The target is aspartate kinase from a Deltaproteobacteria bacterium, an enzyme that phosphorylates aspartate. Its site includes a helix bearing exposed leucines and basic side chains, together with neighbouring strands and loops.

Target sequence: MQAYSAKIPLAGIKLSNELFLIRLSSSSSSVDTRSALCQILAENRINIQFLTGSAPGELSAVTGCVAAKYRARVKELLLAGVGFEAKPEFVSSVGLLSLFPHRASLKILGLSLLALGRSGVPIYAMASSLSVLSFITDYARLLEATKALKEYFDLPPEPITIPRSNNGTQQEMSS

Starting minibinder, 77 residues: MKKKKKRLVFIFSFEESKPFTVKDTLEIIREMKKQVKDELDEELKELDEVEEEVEEEVEDGEEAENFKFSLYIYTIT

Predicted structure:
Amino acid sequence: MQAYSAKIPLAGIKLSNELFLIRLSSSSSSVDTRSALCQILAENRINIQFLTGSAPGELSAVTGCVAAKYRARVKELLLAGVGFEAKPEFVSSVGLLSLFPHRASLKILGLSLLALGRSGVPIYAMASSLSVLSFITDYARLLEATKALKEYFDLPPEPITIPRSNNGTQQEMSS
Amino acid sequence: MKKKKKRLVFIFSFEESKPFTVKDTLEIIREMKKQVKDELDEELKELDEVEEEVEEEVEDGEEAENFKFSLYIYTIT
Repeated sequence: MQAYSAKIPLAGIKLSNELFLIRLSSSSSSVDTRSALCQILAENRINIQFLTGSAPGELSAVTGCVAAKYRARVKELLLAGVGFEAKPEFVSSVGLLSLFPHRASLKILGLSLLALGRSGVPIYAMASSLSVLSFITDYARLLEATKALKEYFDLPPEPITIPRSNNGTQQEMSS
Repeated sequence: MKKKKKRLVFIFSFEESKPFTVKDTLEIIREMKKQVKDELDEELKELDEVEEEVEEEVEDGEEAENFKFSLYIYTIT
């Protein structure tokens, strides 16, 4: 029953509003799925909230997230626009959890992964840089993931944006 | 004189709502250690500490089959 009582301080944490996840994949490495996704979204003036690609040397795949309000438009655009060269897949309701460490540290990445592994939330994508660690999981489970992280990190107060419902209507009747 | 580079290749899984597990964490940590072994002594030491903690939490019989991943790390100063 070990329990390390010391928690690693973080400079910040941010939870996104509800996002819609798109993955484009192709069986051919010659298909540039990232450019295809970015071009379609840019031509339609849809901001990309998260973007990552496949590992170097792997089959071509890209994962992107847009605000949930664009869900129907993006599905229509991609199903019409990518043809047979890429296969779109979607996750209707995801959220982005971002940690801001005080310094670049693989230990913080490892402990984040341990915390998420204990919580059992899915990880649809992750990205890391010198100043931010980002994870995509179910929108409804962002607070659960945050609770798991608090076992390992001193988290500052959550930002003003708290995940609850998407910014679109929660029903389809009107729009 | 060259700056150390720290770059992570994104690990992704676009697989149906599969739970992420502590065993998956262990496999990723071991890959991180493999990639930093000769370049990042401080990070390797820190990863050893994390790996030890994760190993204590891995349940017998738990399988790490939820992720395919690739990881590439270098440092930037």

All structures and binding changes here are computed predictions, not measurements. Each mutant is built on the working design, the best so far, and compared with it.

## Mutant 1

How is L8F/E43N/V54I predicted to change binding?

Prediction: It erodes binding. Binder F8 keeps the leucine's contact with target L106 but loses L109. The shorter N43 gives up a hydrogen bond to the target's L106 backbone, although binder E46 gains one. Binder I54 still meets target L114. Either loss could matter, and the starting design stays.

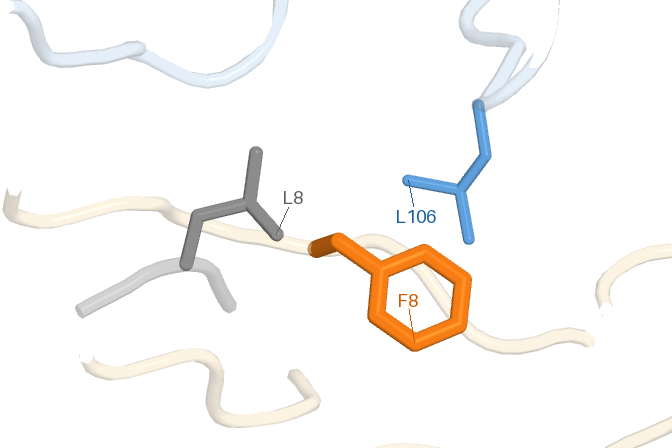
L8F beside target L106, with the old side chain gray, the new one orange and the target blue. Throughout, dashed lines are the polar contacts of just the one model drawn; the text counts only contacts that most of the models share.

## Mutant 2

A colleague expects F14M/E46A/L47W to bind more poorly. Do you agree?

Prediction: Yes, far more poorly. In the working design, binder F14 lies against target L21, R23, E89, V91 and Y124, binder E46 hydrogen-bonds to target S105, and binder L47 touches target L106. The mutant cannot be placed reliably, so its contacts are unknown.

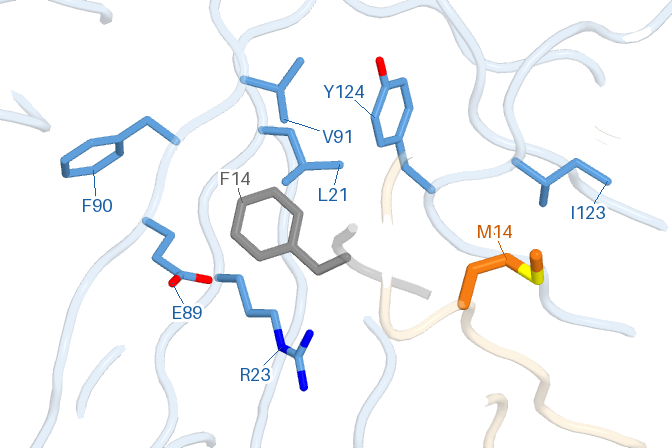
F14M overlaid on the earlier pose, near target L21, R23, V91 and Y124.

## Mutant 3

After L8H/F20T/E46K, how does modelled binding compare?

Prediction: It is much worse, with no dependable pose. Binder F20 normally rests among target L113, L116, G117 and I123, a nonpolar patch that threonine would probably cover poorly. Binder K46 could also repel target K107, but these effects cannot be separated.

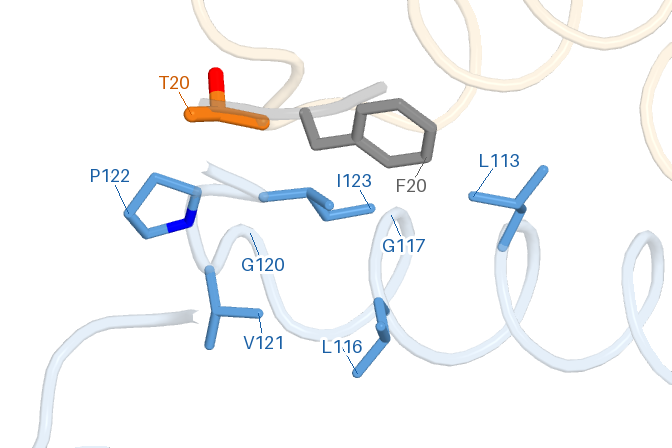
F20T with target L113, L116, G117 and I123.

## Mutant 4

Would one expect F14I/E46Q/E57W to bind less well?

Prediction: Yes, much weaker binding is expected. The replacements remove the binder's F14 ring and two negative charges, including the one paired with target R118. Lost packing and attraction are plausible causes, though the new pose is too uncertain to tell.

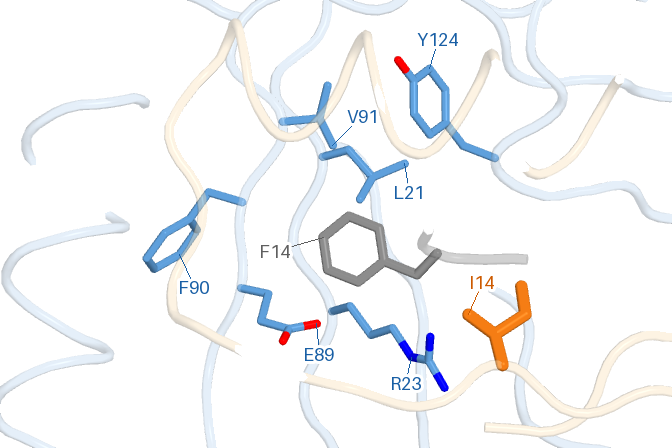
F14I overlaid on the earlier pose, near target L21, R23 and Y124.

## Mutant 5

Would I11E/F12V/Y72T make predicted binding worse or better?

Prediction: Better. Where binder F12 only grazes target A125, V12 lies against target M126 and forms a backbone hydrogen bond with it. Valine favors strands, so it may help the two backbones pair. Binder E11 makes only light contact, and position 72 has no steady contact before or after. All three replacements enter the working design.

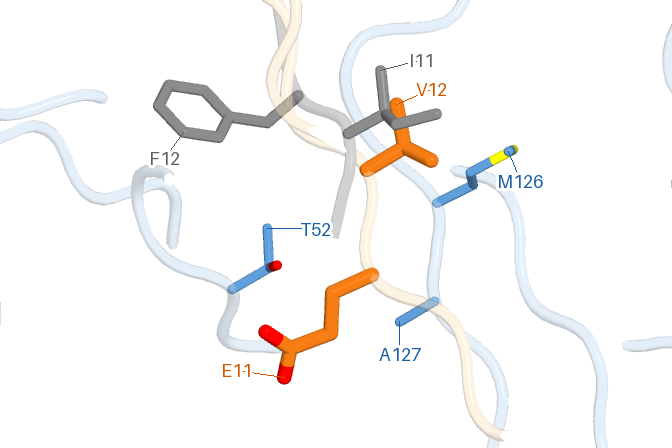
I11E/F12V beside target T52, M126 and A127.

## Mutant 6

What does E11R/S13K/I28L do to computed binding?

Prediction: It erodes binding sharply. Binder K13 reaches target A61 and binder L28 keeps target L113, but R11 stays peripheral, and binder F20 loses target L116 and G117. Two long, positive side chains on the binder's strand may shift how the following loop sits.

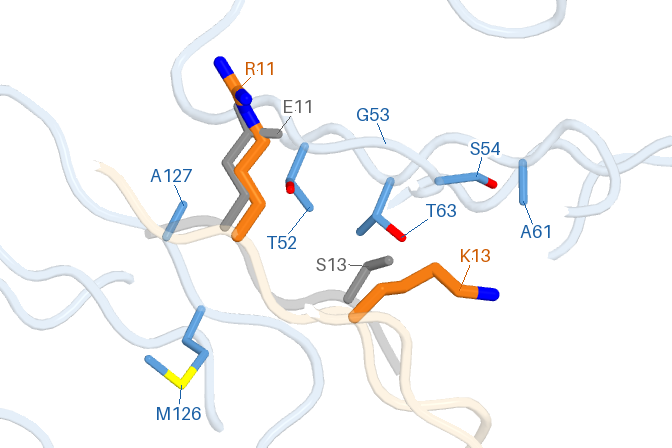
E11R/S13K with target T52, A61 and M126.

## Mutant 7

Is a colleague justified in expecting weaker binding from I29F/E46Y/L47W?

Prediction: Yes, far weaker. The original binder residues sit by target G110, K107 and L106, close against the helix. Three large aromatic side chains may crowd that surface, although no trustworthy pose emerges to confirm it.

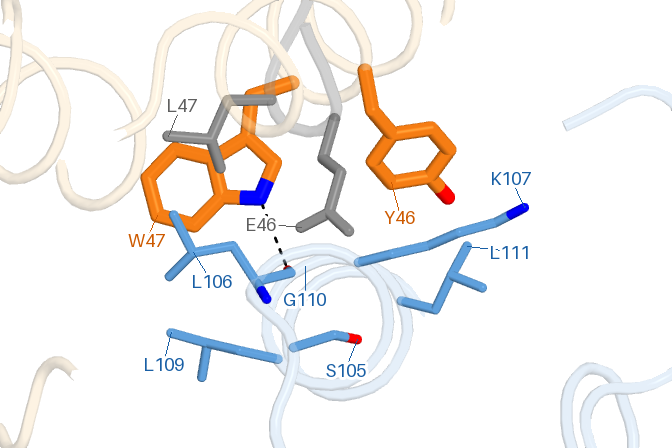
E46Y/L47W with target L106, K107 and G110.

## Mutant 8

With L8V/S13Q/S17K, how does the binder's predicted binding compare?

Prediction: It binds far better. Binder S13 only brushes target T52 and G53, whereas the longer Q13 hydrogen-bonds to target T52, T63 and the A61 backbone. Its amide, both donor and acceptor, seems suited to this polar patch. Binder K17 trades a hydrogen bond to target Y124 for a salt bridge with D138, while binder V8 retains target L106. The three are carried forward and share the credit.

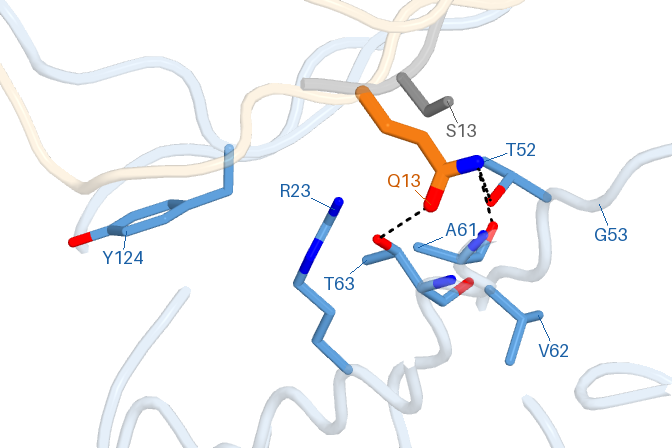
S13Q among target T52, A61, V62 and T63.

## Mutant 9

Should we anticipate weaker binding from K6H/V22P/V54T?

Prediction: Yes, much weaker, and the binder's placement becomes unreliable. Binder V22 and V54 both normally touch target L114, while binder K6 has no lasting contact. A polar threonine may suit that leucine poorly, but no single cause is established.

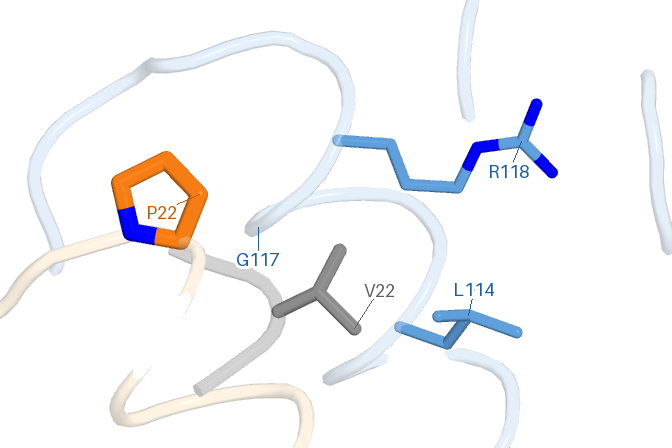
V22P beside target L114, G117 and R118.

## Mutant 10

Hypothetically, would F10W/F20N/V22A worsen or improve modelled binding?

Prediction: It would worsen it greatly. Binder F10 contacts target L109, M126 and S128, where tryptophan needs more room. Binder N20 and A22 would offer less nonpolar surface to the target helix. These remain inferences, as the mutant finds no convincing pose.

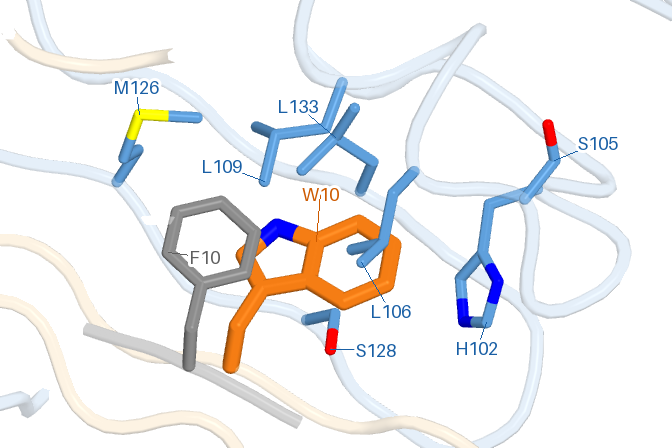
F10W with target L109, M126 and S128.

## Mutant 11

How is F14W/P19T/E53Y expected to affect binding?

Prediction: It weakens binding severely. In the working design, binder F14 touches target I123 and pairs its backbone with Y124, while binder P19 and E53 meet target G120 and L114. A larger ring or a looser loop might upset this arrangement, but the new contacts cannot be resolved.

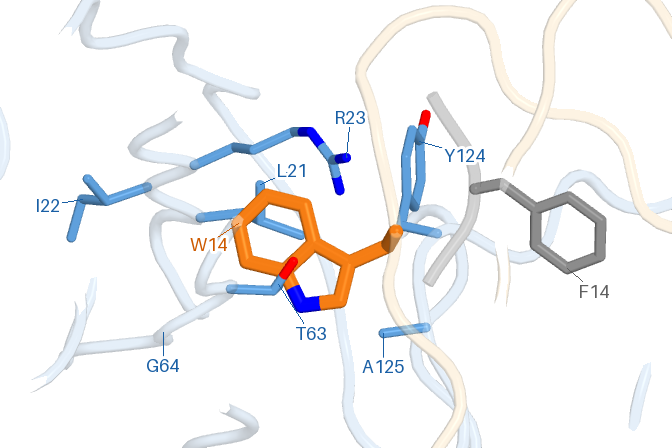
F14W overlaid on the earlier pose, near target R23, T63 and Y124.

## Mutant 12

A colleague predicts that F10V/K37E/S70L binds more poorly. Is that so?

Prediction: No, it binds more strongly. Binder V10 gives up the ring's packing against target M126 and S128, yet keeps L109 and the hydrogen bonds to S128. Binder L70 adds nonpolar contact with target A55 and L59, which serine does not hold, and this may contribute to the gain. Binder E37 makes no regular contact. All three are kept.

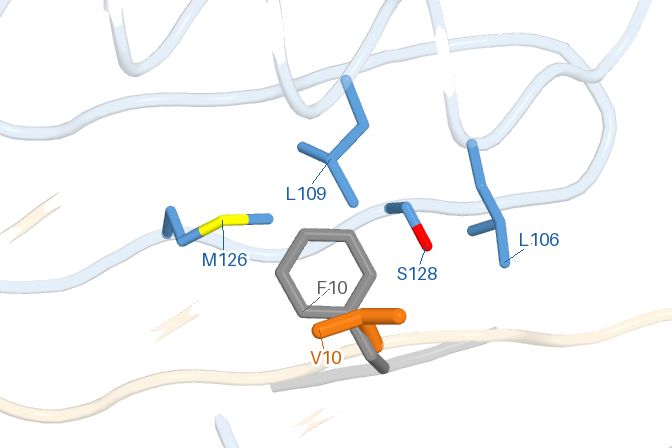
F10V beside target L109, M126 and S128.

## Mutant 13

Following E15L/V22P/M32L, where does predicted binding stand?

Prediction: It is comparable. Binder L15 settles against target R23, while binder L32 has less contact with target L109 than methionine does, so gains and losses may cancel. Binder P22 keeps valine's contacts with target L114, G117 and R118, suggesting that proline alone does not explain mutant 9. The working design is unchanged.

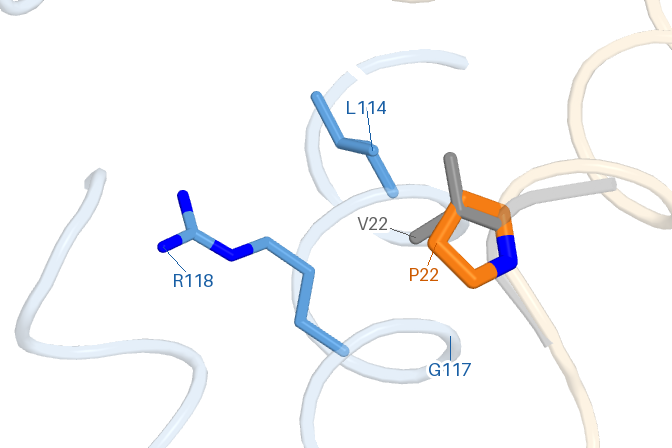
V22P with target L114, G117 and R118.

## Mutant 14

Would one anticipate poorer binding from E53V/L70I/L71D?

Prediction: Yes, far poorer. Binder I70 meets target S54 instead of A55 and L59, and binder V53 touches target Y4 instead of skimming the helix. Binder Q13 also loses its bond to the target's T63 backbone. Binder D71 has no stable contact, but aspartate is a poor strand former and might disturb the sheet.

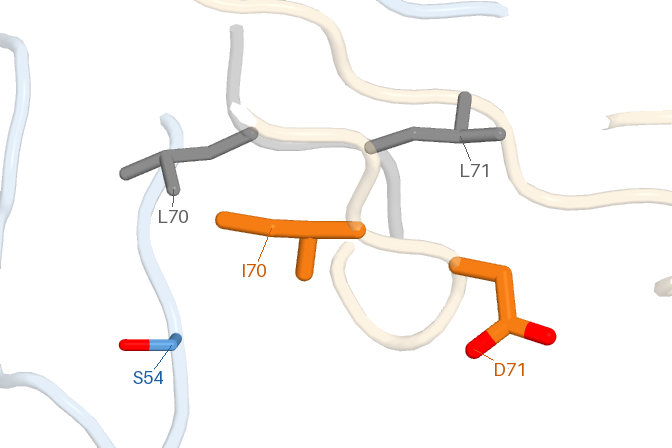
L70I/L71D with target S54.

## Mutant 15

Would V10R/E11M/V54I leave computed binding worse or better?

Prediction: Much worse. Binder R10 loses valine's contact with target L109 and the hydrogen bonds to S128. Binder M11 keeps target T52 but loses A127 and the bond to G53, while binder I54 still touches target L114. Disrupted strand pairing is a likely explanation, and none of these replacements is kept.

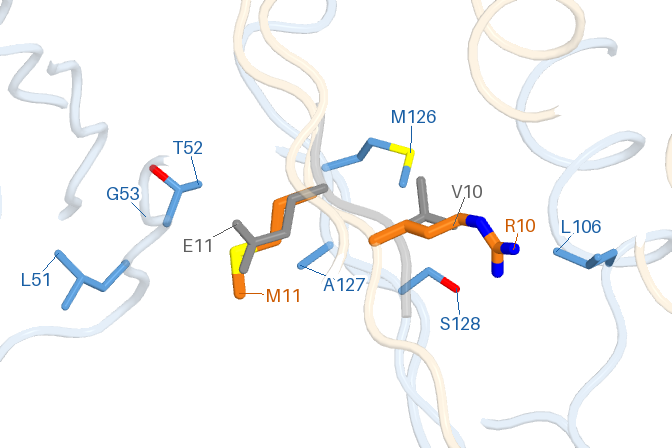
V10R/E11M near target T52, G53, A127 and S128.

## What the predictions favor

The best design is mutant 12, which accumulates L8V/F10V/I11E/F12V/S13Q/S17K/K37E/S70L/Y72T and is predicted to bind far better than the start.

Final sequence: MKKKKKRVVVEVQFEEKKPFTVKDTLEIIREMKKQVEDELDEELKELDEVEEEVEEEVEDGEEAENFKFLLTIYTIT

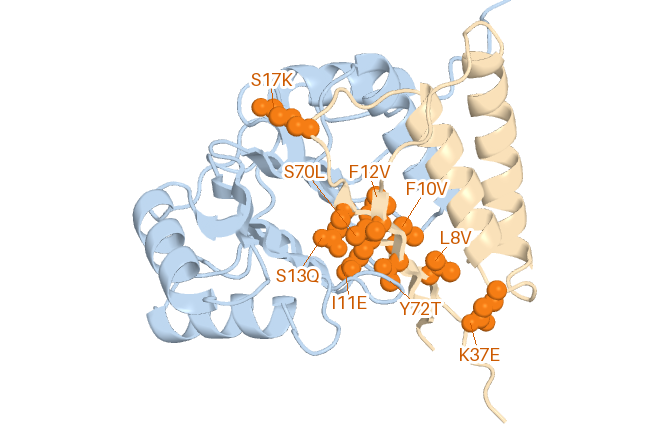
The final complex, with the target pale blue, the binder pale orange and side chains that differ from the start as orange spheres.

The predictions favor a binder strand whose positions 10, 12 and 14 pair with the backbone of target S128, M126 and Y124. Compact valines suit binder positions 8, 10 and 12, with phenylalanine retained at 14. Between them, polar E11 and Q13 supply hydrogen bonds to the target patch of T52, G53 and T63. A leucine at binder position 70 extends the interface to target A55 and L59.

Along the target helix, the favored binder offers nonpolar F20, V22, L47, V50 and V54, bordered by E46, E49 and E57, which pair with target R103, K107 and R118 respectively.

The predictions argue against replacing binder F14, F20 or E46, putting arginine at 10 or 11, or placing tryptophan at 47. Because every mutant combines replacements, these cautions describe patterns rather than isolated effects.